Designing a minibinder against UPF0235 protein E6Q90_09345

This site on UPF0235 protein E6Q90_09345 posed a problem of mixed chemistry. Its strands and neighbouring loops presented hydrophobic side chains among arginines and aspartates, so a binder had to cover greasy surface while accommodating charges of both signs.

Target sequence: MRITVRAKPGAKRPRVRWHPAERQTDGSPSFAGGALRDGSLEVAVRARAVEGAANEAVRDAVAAALGVRRSAVTIVRGHTGRLKLVEVEGSDGQIGAALTRLAQGTDVGSPG

Starting design, a helical minibinder of 77 residues: SPEELREAANERLWLNFLSLVIYVDSMHKAGKLTDETFRALDAELEGFARRIREAGMTEQEADALAEIERLRRLFAQ

Structure prediction before any mutation:
């Protein structure tokens, strides 16, 4: 499963929150004037944006929040930016359920 | 500030591209991606890649072109 991650390095309090997609009433993606709003995972980490440190912290936080091994989480695109394309290996049903829980404001404090 | 507005626009452009990639992947996995639909989405992806290039977003342009190629190969299978 691929998801968009919005990384927030240098955060005072670690946090993982799922922001669901905005969809039209027919279930299609909502985009007007070139603005497509899809779901994104907000990942706030204490690590500062210093080379690879924030990326490793992001991988750790995503793995812990989704209940998967670190090796199951890969940053595919956006290594130097805050908006990243991330691939998560595992059951789509399990990952989807975890994302639903994370939309309810659950903090990062659920490591495996 | 004008710099903050440019950065926000660039971030939105990149987010929209990534969201469209994820949407195409989802449609393909669900078996809902027809030839006609893929060609339309591919054209939209190319449009985003051109806007990314015009905005000077060099790393994102390289990533965008790589994702477009990946999706074309995926659909061809």
């Amino acid at each position: 499963m691929r998801i968009t991650v919005r990384a927030k390095p240098g955060a005072k309090r670690p946090r993982v929150r799922w922001h669901p997609a905005e969809r039209q009433t027919d279930g299609s993606p909502s985009f007007a004037g070139g603005a497509l709003r899809d779901g994104s995972l907000e990942v706030a980490v204490r690590a500062r944006a210093v080379e690879g440190a924030a990326n490793e912290a992001v991988r750790d936080a995503v793995a812990a929040a989704l209940g998967v091994r670190r090796s199951a989480v890969t940053i595919v695109r956006g290594h130097t930016g805050r908006l990243k394309l991330v691939e998560v290996e595992g059951s789509d049903g399990q990952i989807g359920a975890a994302l639903t829980r994370l939309a309810q404001g659950t903090d990062v404090g659920s490591p495996g | 500030s004008p710099e903050e507005l440019r950065e926000a626009a660039n971030e939105r452009l990149w987010l929209n591209f990534l969201s469209l990639v994820i949407y195409v992947d989802s449609m393909h996995k669900a078996g809902k991606l027809t030839d006609e639909t893929f060609r339309a989405l591919d054209a939209e992806l190319e449009g985003f890649a051109r806007r990314i290039r015009e905005a000077g977003m060099t790393e994102q342009e390289a990533d965008a072109l790589a994702e477009i190629e990946r999706l074309r190969r995926l659909f061809a299978q």

The binder's first helix lay across the target's Leu83 and Leu85, while its third helix faced Arg2, Arg77 and Thr80. All structures and effects on binding were computed rather than measured. Each candidate was made from the best design so far, called the baseline, and compared with it.

1. The first substitution was tryptophan 14 to phenylalanine, in the first helix, where tryptophan lay against the target's Leu83 and hydrogen-bonded to its backbone. It was predicted to boost binding and entered the baseline. Phenylalanine kept the packing without the hydrogen bond, suggesting that the ring's fit mattered more than that bond.

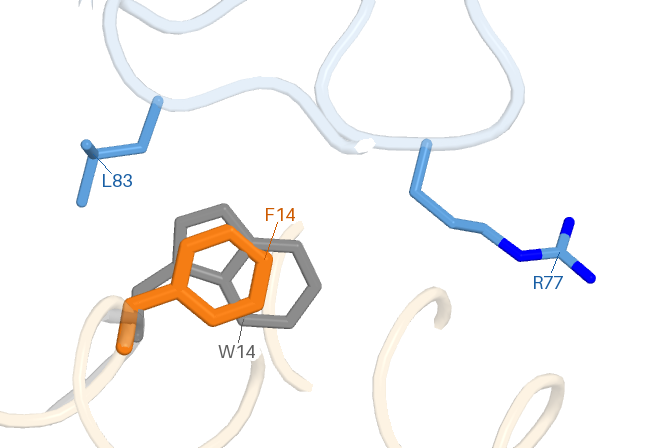
Tryptophan 14 (gray) to phenylalanine (orange), with the target's Arg77 and Leu83 in blue. Here and below, any dashes link polar atoms that lie close in one sampled model; a bond that most other predictions lack is treated as absent in the text.

2. This candidate combined lysine 29 to tyrosine with leucine 41 to isoleucine. The first-helix lysine had formed a salt bridge with the target's Asp92, and the second-helix leucine had touched Phe31. The pair was predicted to diminish binding sharply, and no reliable complex emerged. Losing the bridge may have contributed, but neither substitution was tested alone.

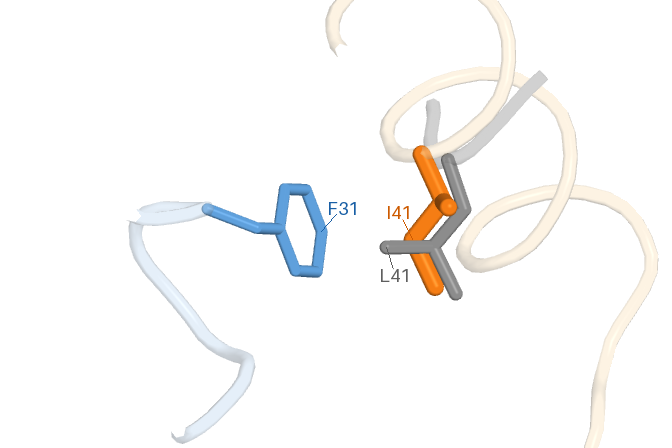
Leucine 41 to isoleucine, beside the target's Phe31.

3. Leucine 15 to alanine shortened a first-helix side chain that contacted the target's Thr4, Leu36 and Leu83. Predicted binding was about unchanged, and leucine stayed. Alanine only grazed Arg6 and Leu83, so leucine's packing apparently added little.

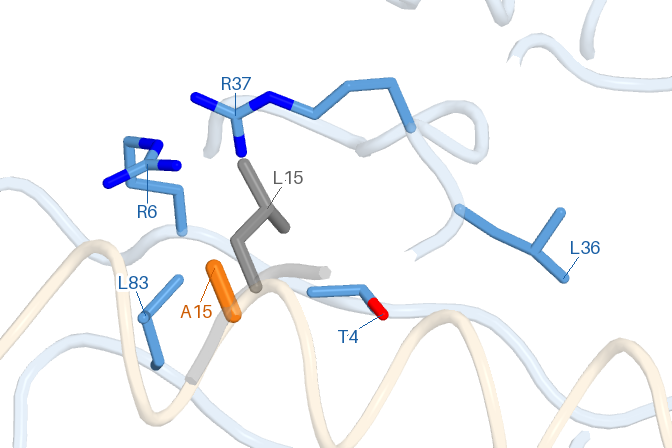
Leucine 15 to alanine, with the target's Thr4, Arg6, Leu36 and Leu83.

4. Phenylalanine 14 to valine came with alanine 66 to glutamine. The ring had rested on the target's Leu83, while the third-helix alanine scarcely reached Arg77. Together they were predicted to diminish binding greatly. Valine still met Leu83, and glutamine packed against Arg77 and hydrogen-bonded to it. The contacts did not explain the loss, though valine's smaller size and poor helix propensity were possible causes.

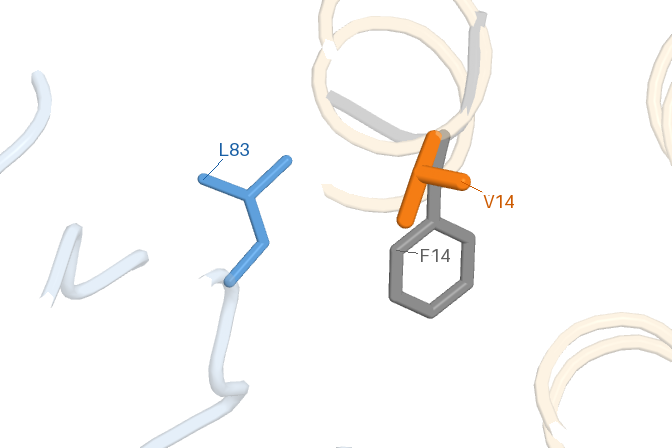
Phenylalanine 14 to valine, next to the target's Leu83.

5. Leucine 20 to methionine altered a first-helix contact with the target's loop residue Phe31. Modelled binding held roughly steady, and the baseline stood. Methionine met the same ring, suggesting that either hydrophobic chain could serve.

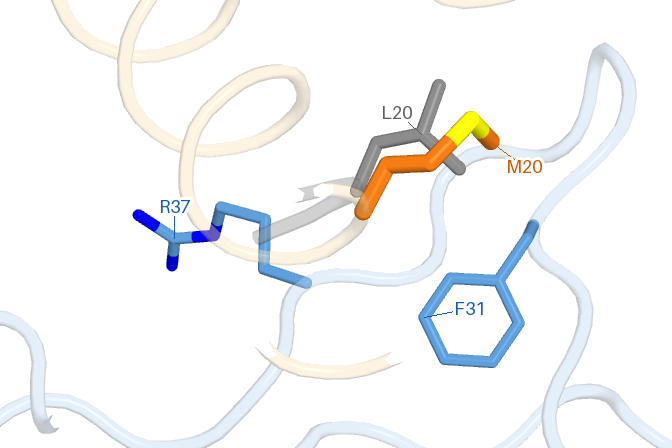
Leucine 20 to methionine, with the target's Phe31 and Arg37.

6. Phenylalanine 14 to tyrosine added a hydroxyl to the ring touching the target's Leu83. This was predicted to diminish binding severely. Tyrosine kept that contact, and the binder's Glu11 gained a salt bridge with the target's Arg82, so the contacts offered no explanation. Perhaps the hydroxyl was shielded from water without finding a partner.

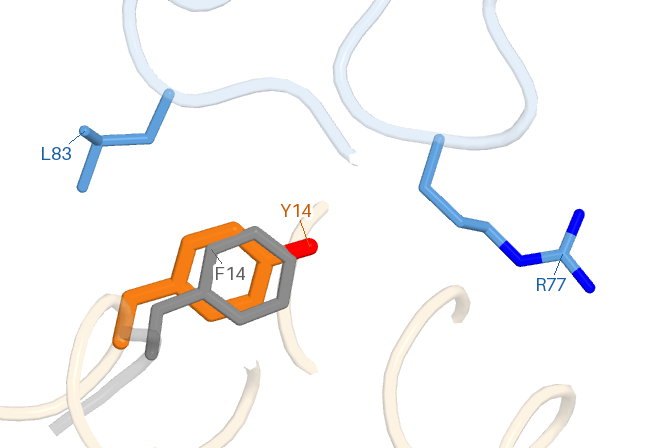
Phenylalanine 14 to tyrosine, near the target's Arg77 and Leu83.

7. Isoleucine 52 to leucine changed a second-helix residue with no persistent target contact. The prediction was essentially neutral, and isoleucine was retained. Leucine made no lasting contact either, as might be expected of a conservative exchange away from the interface.

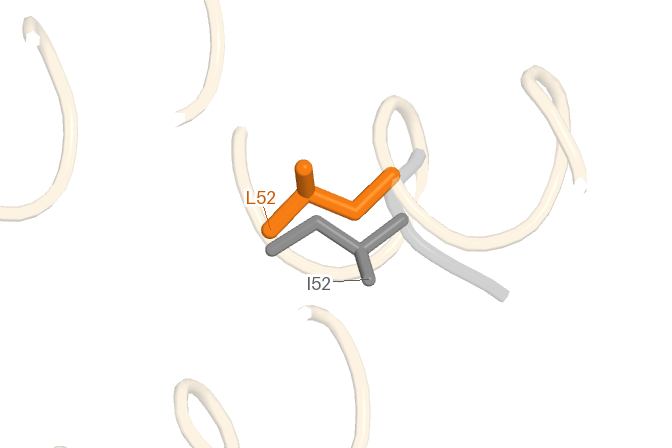
Isoleucine 52 to leucine, with no target residue close enough to draw.

8. Lysine 29 to alanine was paired with arginine 51 to tyrosine. The lysine had bridged to the target's Asp92, whereas the second-helix arginine had no regular target partner. The candidate was predicted to diminish binding. Neither new residue held a target contact, making the lost bridge the likelier cause, although it was not isolated.

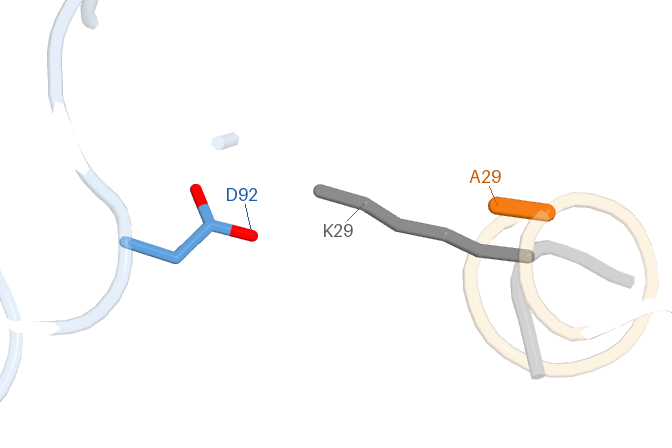
Lysine 29 to alanine, with the target's Asp92.

9. Serine 19 to glycine accompanied glutamate 59 to aspartate. The first-helix serine had brushed the target's Leu36, Arg37 and Asp38, and the third-helix glutamate had packed against and hydrogen-bonded to Thr80. The combination was predicted to boost binding, and both substitutions were carried forward. Glycine lightly touched Thr4, Leu36 and Asp38, while aspartate preserved the Thr80 interactions. Smaller residues may have allowed a closer fit, but neither could be credited alone.

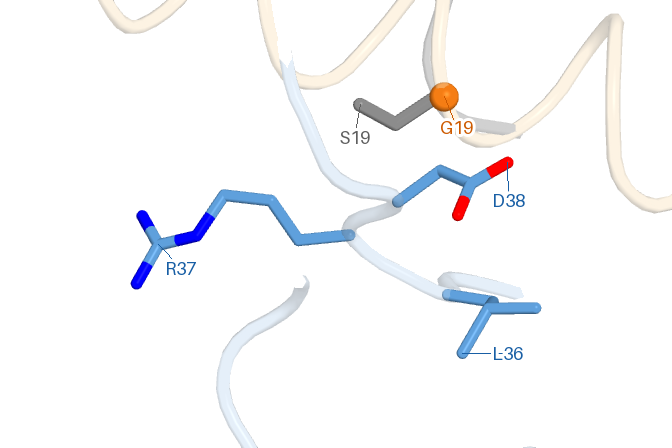
Serine 19 to glycine, beside the target's Leu36, Arg37 and Asp38.

10. Glycine 19 to valine put a branched side chain where glycine had skimmed the target's Thr4, Leu36 and Asp38. Binding was predicted to diminish. Valine reached Pro29 and Phe31, and the binder's Leu18 gained contact with the target's Thr4. The added bulk may have shifted the helix unfavourably against the target's loop.

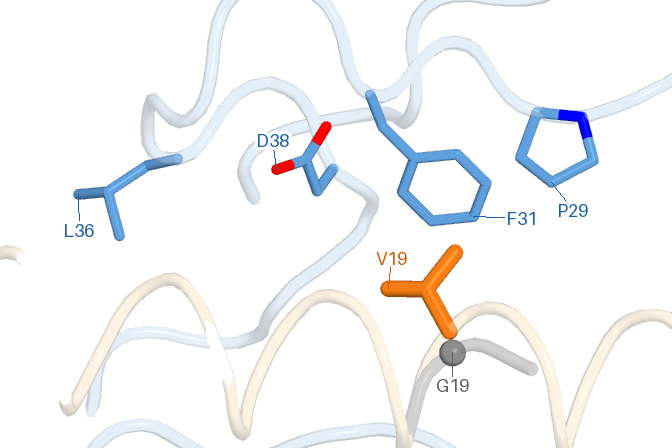
Glycine 19 to valine, with the target's Pro29, Phe31, Leu36 and Asp38.

11. Isoleucine 22 to lysine placed a charge where the first helix nestled against the target's Arg2, Ile3 and Leu85. Predicted binding diminished steeply. Lysine instead formed a salt bridge with Asp38 and hydrogen bonds to Thr4 and the Gly39 backbone. These polar gains apparently could not replace hydrophobic packing on the strands.

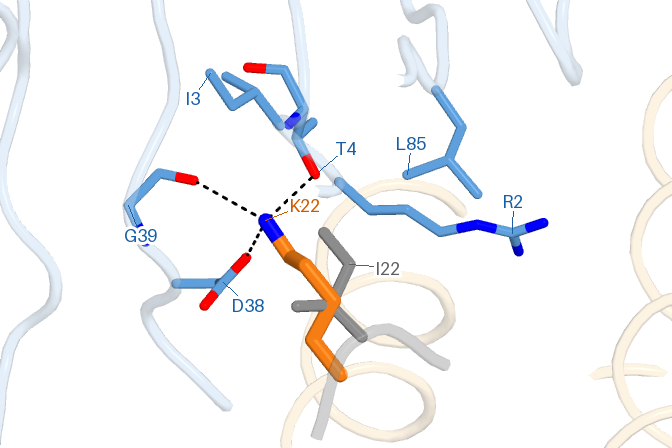
Isoleucine 22 to lysine, among the target's Arg2, Ile3, Thr4, Asp38, Gly39 and Leu85.

12. Leucine 15 to tryptophan enlarged a side chain that, in this baseline, leaned on the target's Leu83. The substitution was predicted to diminish binding greatly. With no dependable binding arrangement, new contacts could not be assigned, but the double ring was plausibly too large for the space.

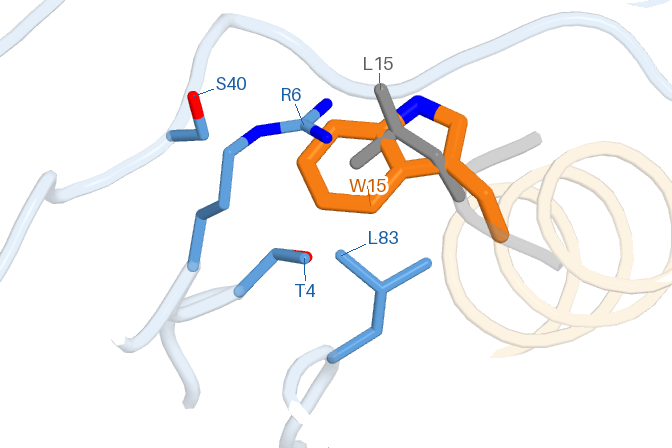
Leucine 15 to tryptophan, with the target's Thr4, Arg6, Ser40 and Leu83.

13. Aspartate 63 to asparagine neutralized a third-helix residue that lay against the target's Arg77 and hydrogen-bonded to the Gly78 backbone. Computed binding diminished sharply, and the binder's placement became uncertain. Because the two side chains are similar in shape, negative charge near Arg77 probably mattered.

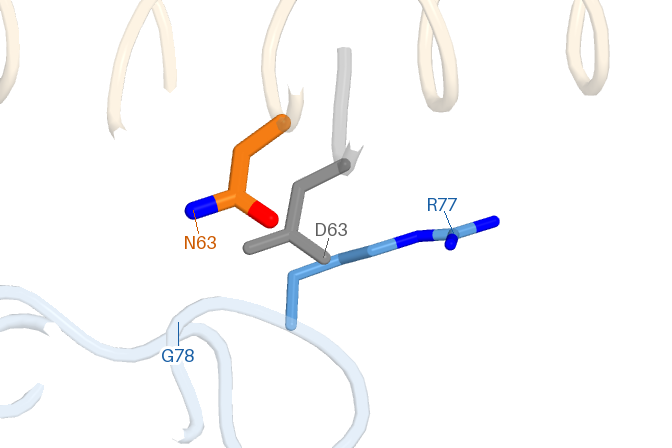
Aspartate 63 to asparagine, beside the target's Arg77 and Gly78.

14. Glutamate 11 to tryptophan was combined with phenylalanine 14 to methionine. Both first-helix residues had touched the target's Leu83, and the glutamate had formed salt bridges with Arg6 and Arg82. This candidate was predicted to diminish binding heavily and gave no trustworthy complex. Losing the bridges, the phenyl ring or both could have been responsible.

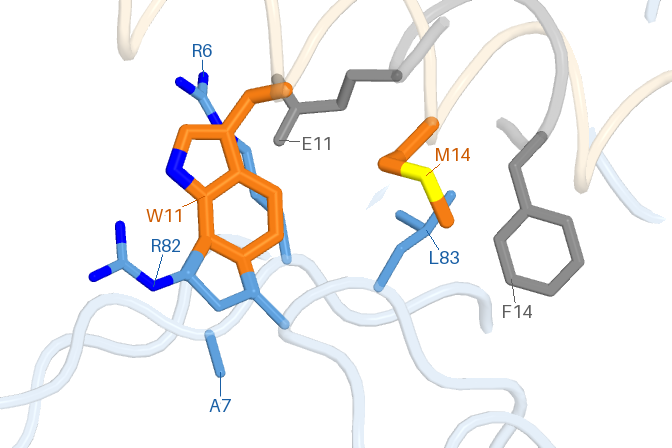
Glutamate 11 to tryptophan and phenylalanine 14 to methionine, with the target's Arg6, Arg82 and Leu83.

15. Glutamate 11 to tryptophan came with tyrosine 23 to phenylalanine. The glutamate had paired with the target's Arg6 and Arg82, while the first-helix tyrosine had no stable target contact in this baseline. Binding was predicted to diminish by a wide margin, and the binder could not be placed reliably. The shared substitution at position 11 was the likelier cause, though it was never tested alone.

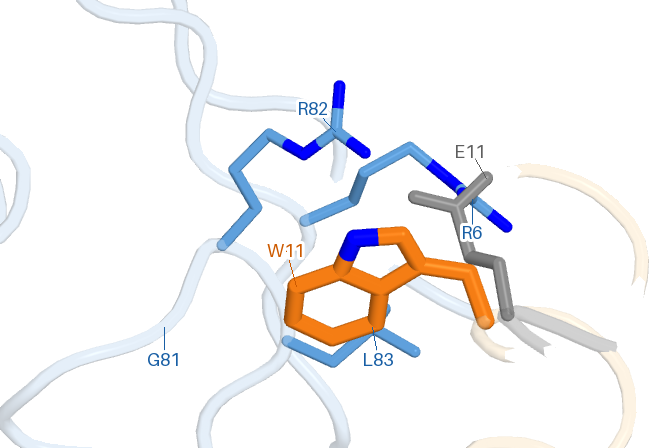
Glutamate 11 to tryptophan, overlaid on the earlier design's pose, near the target's Arg6, Arg82 and Leu83.

16. Leucine 15 to phenylalanine introduced a ring where leucine contacted the target's Leu83. It was predicted to boost binding and was adopted. Phenylalanine kept Leu83 and added packing against Thr4 and Ser40, probably filling space that alanine and leucine underused and tryptophan overfilled.

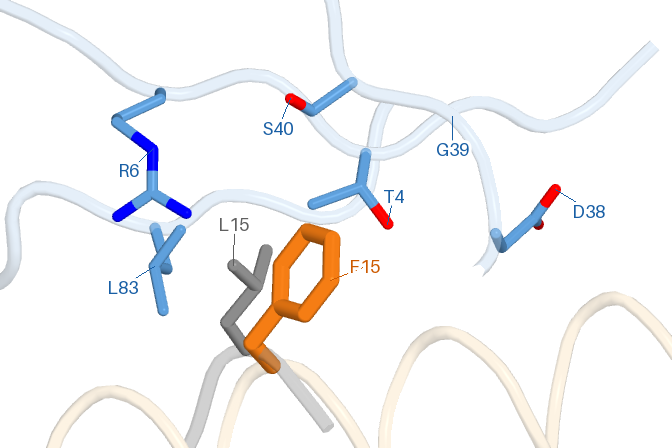
Leucine 15 to phenylalanine, with target residues including Thr4, Ser40 and Leu83.

Candidate 16 was the best overall, with far better predicted binding than the start and a confidently modelled interface. It carried tryptophan 14 to phenylalanine, leucine 15 to phenylalanine, serine 19 to glycine and glutamate 59 to aspartate.

Final sequence: SPEELREAANERLFFNFLGLVIYVDSMHKAGKLTDETFRALDAELEGFARRIREAGMTDQEADALAEIERLRRLFAQ

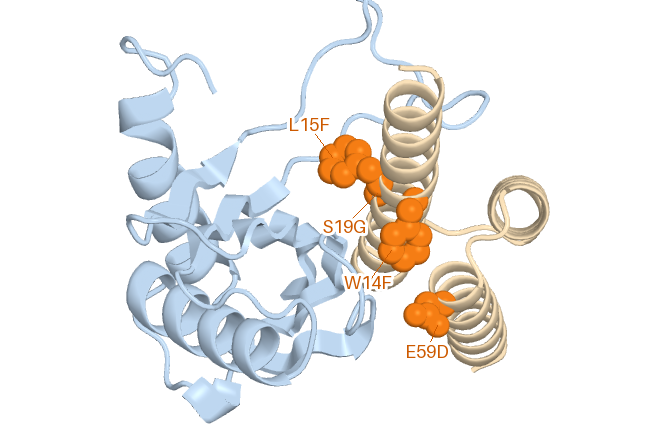
The final complex, with the target pale blue, the binder pale orange and side chains that differ from the start as orange spheres.

The predictions favored a hydrophobic face on the binder's first helix: Phe14 against the target's Leu83, Phe15 across Thr4, Ser40 and Leu83, and Ile22 against Arg2, Ile3 and Leu85. Binder position 20 accepted leucine or methionine against the target's Phe31, and the binder's Gly19 and Asp59 were favored as a pair.

Around that face, they favored keeping complementary charges: the binder's Glu11 by the target's Arg6 and Arg82, Asp63 by Arg77, and Lys29 by Asp92, although only Asp63 was tested alone. The binder's Glu67 bridged to Arg2 and Arg77 and its Leu18 covered Leu85, but neither was varied. The predictions argued against tyrosine at 14, tryptophan at 15, valine at 19, lysine at 22 and a neutral amide at 63, even where such substitutions brought new contacts.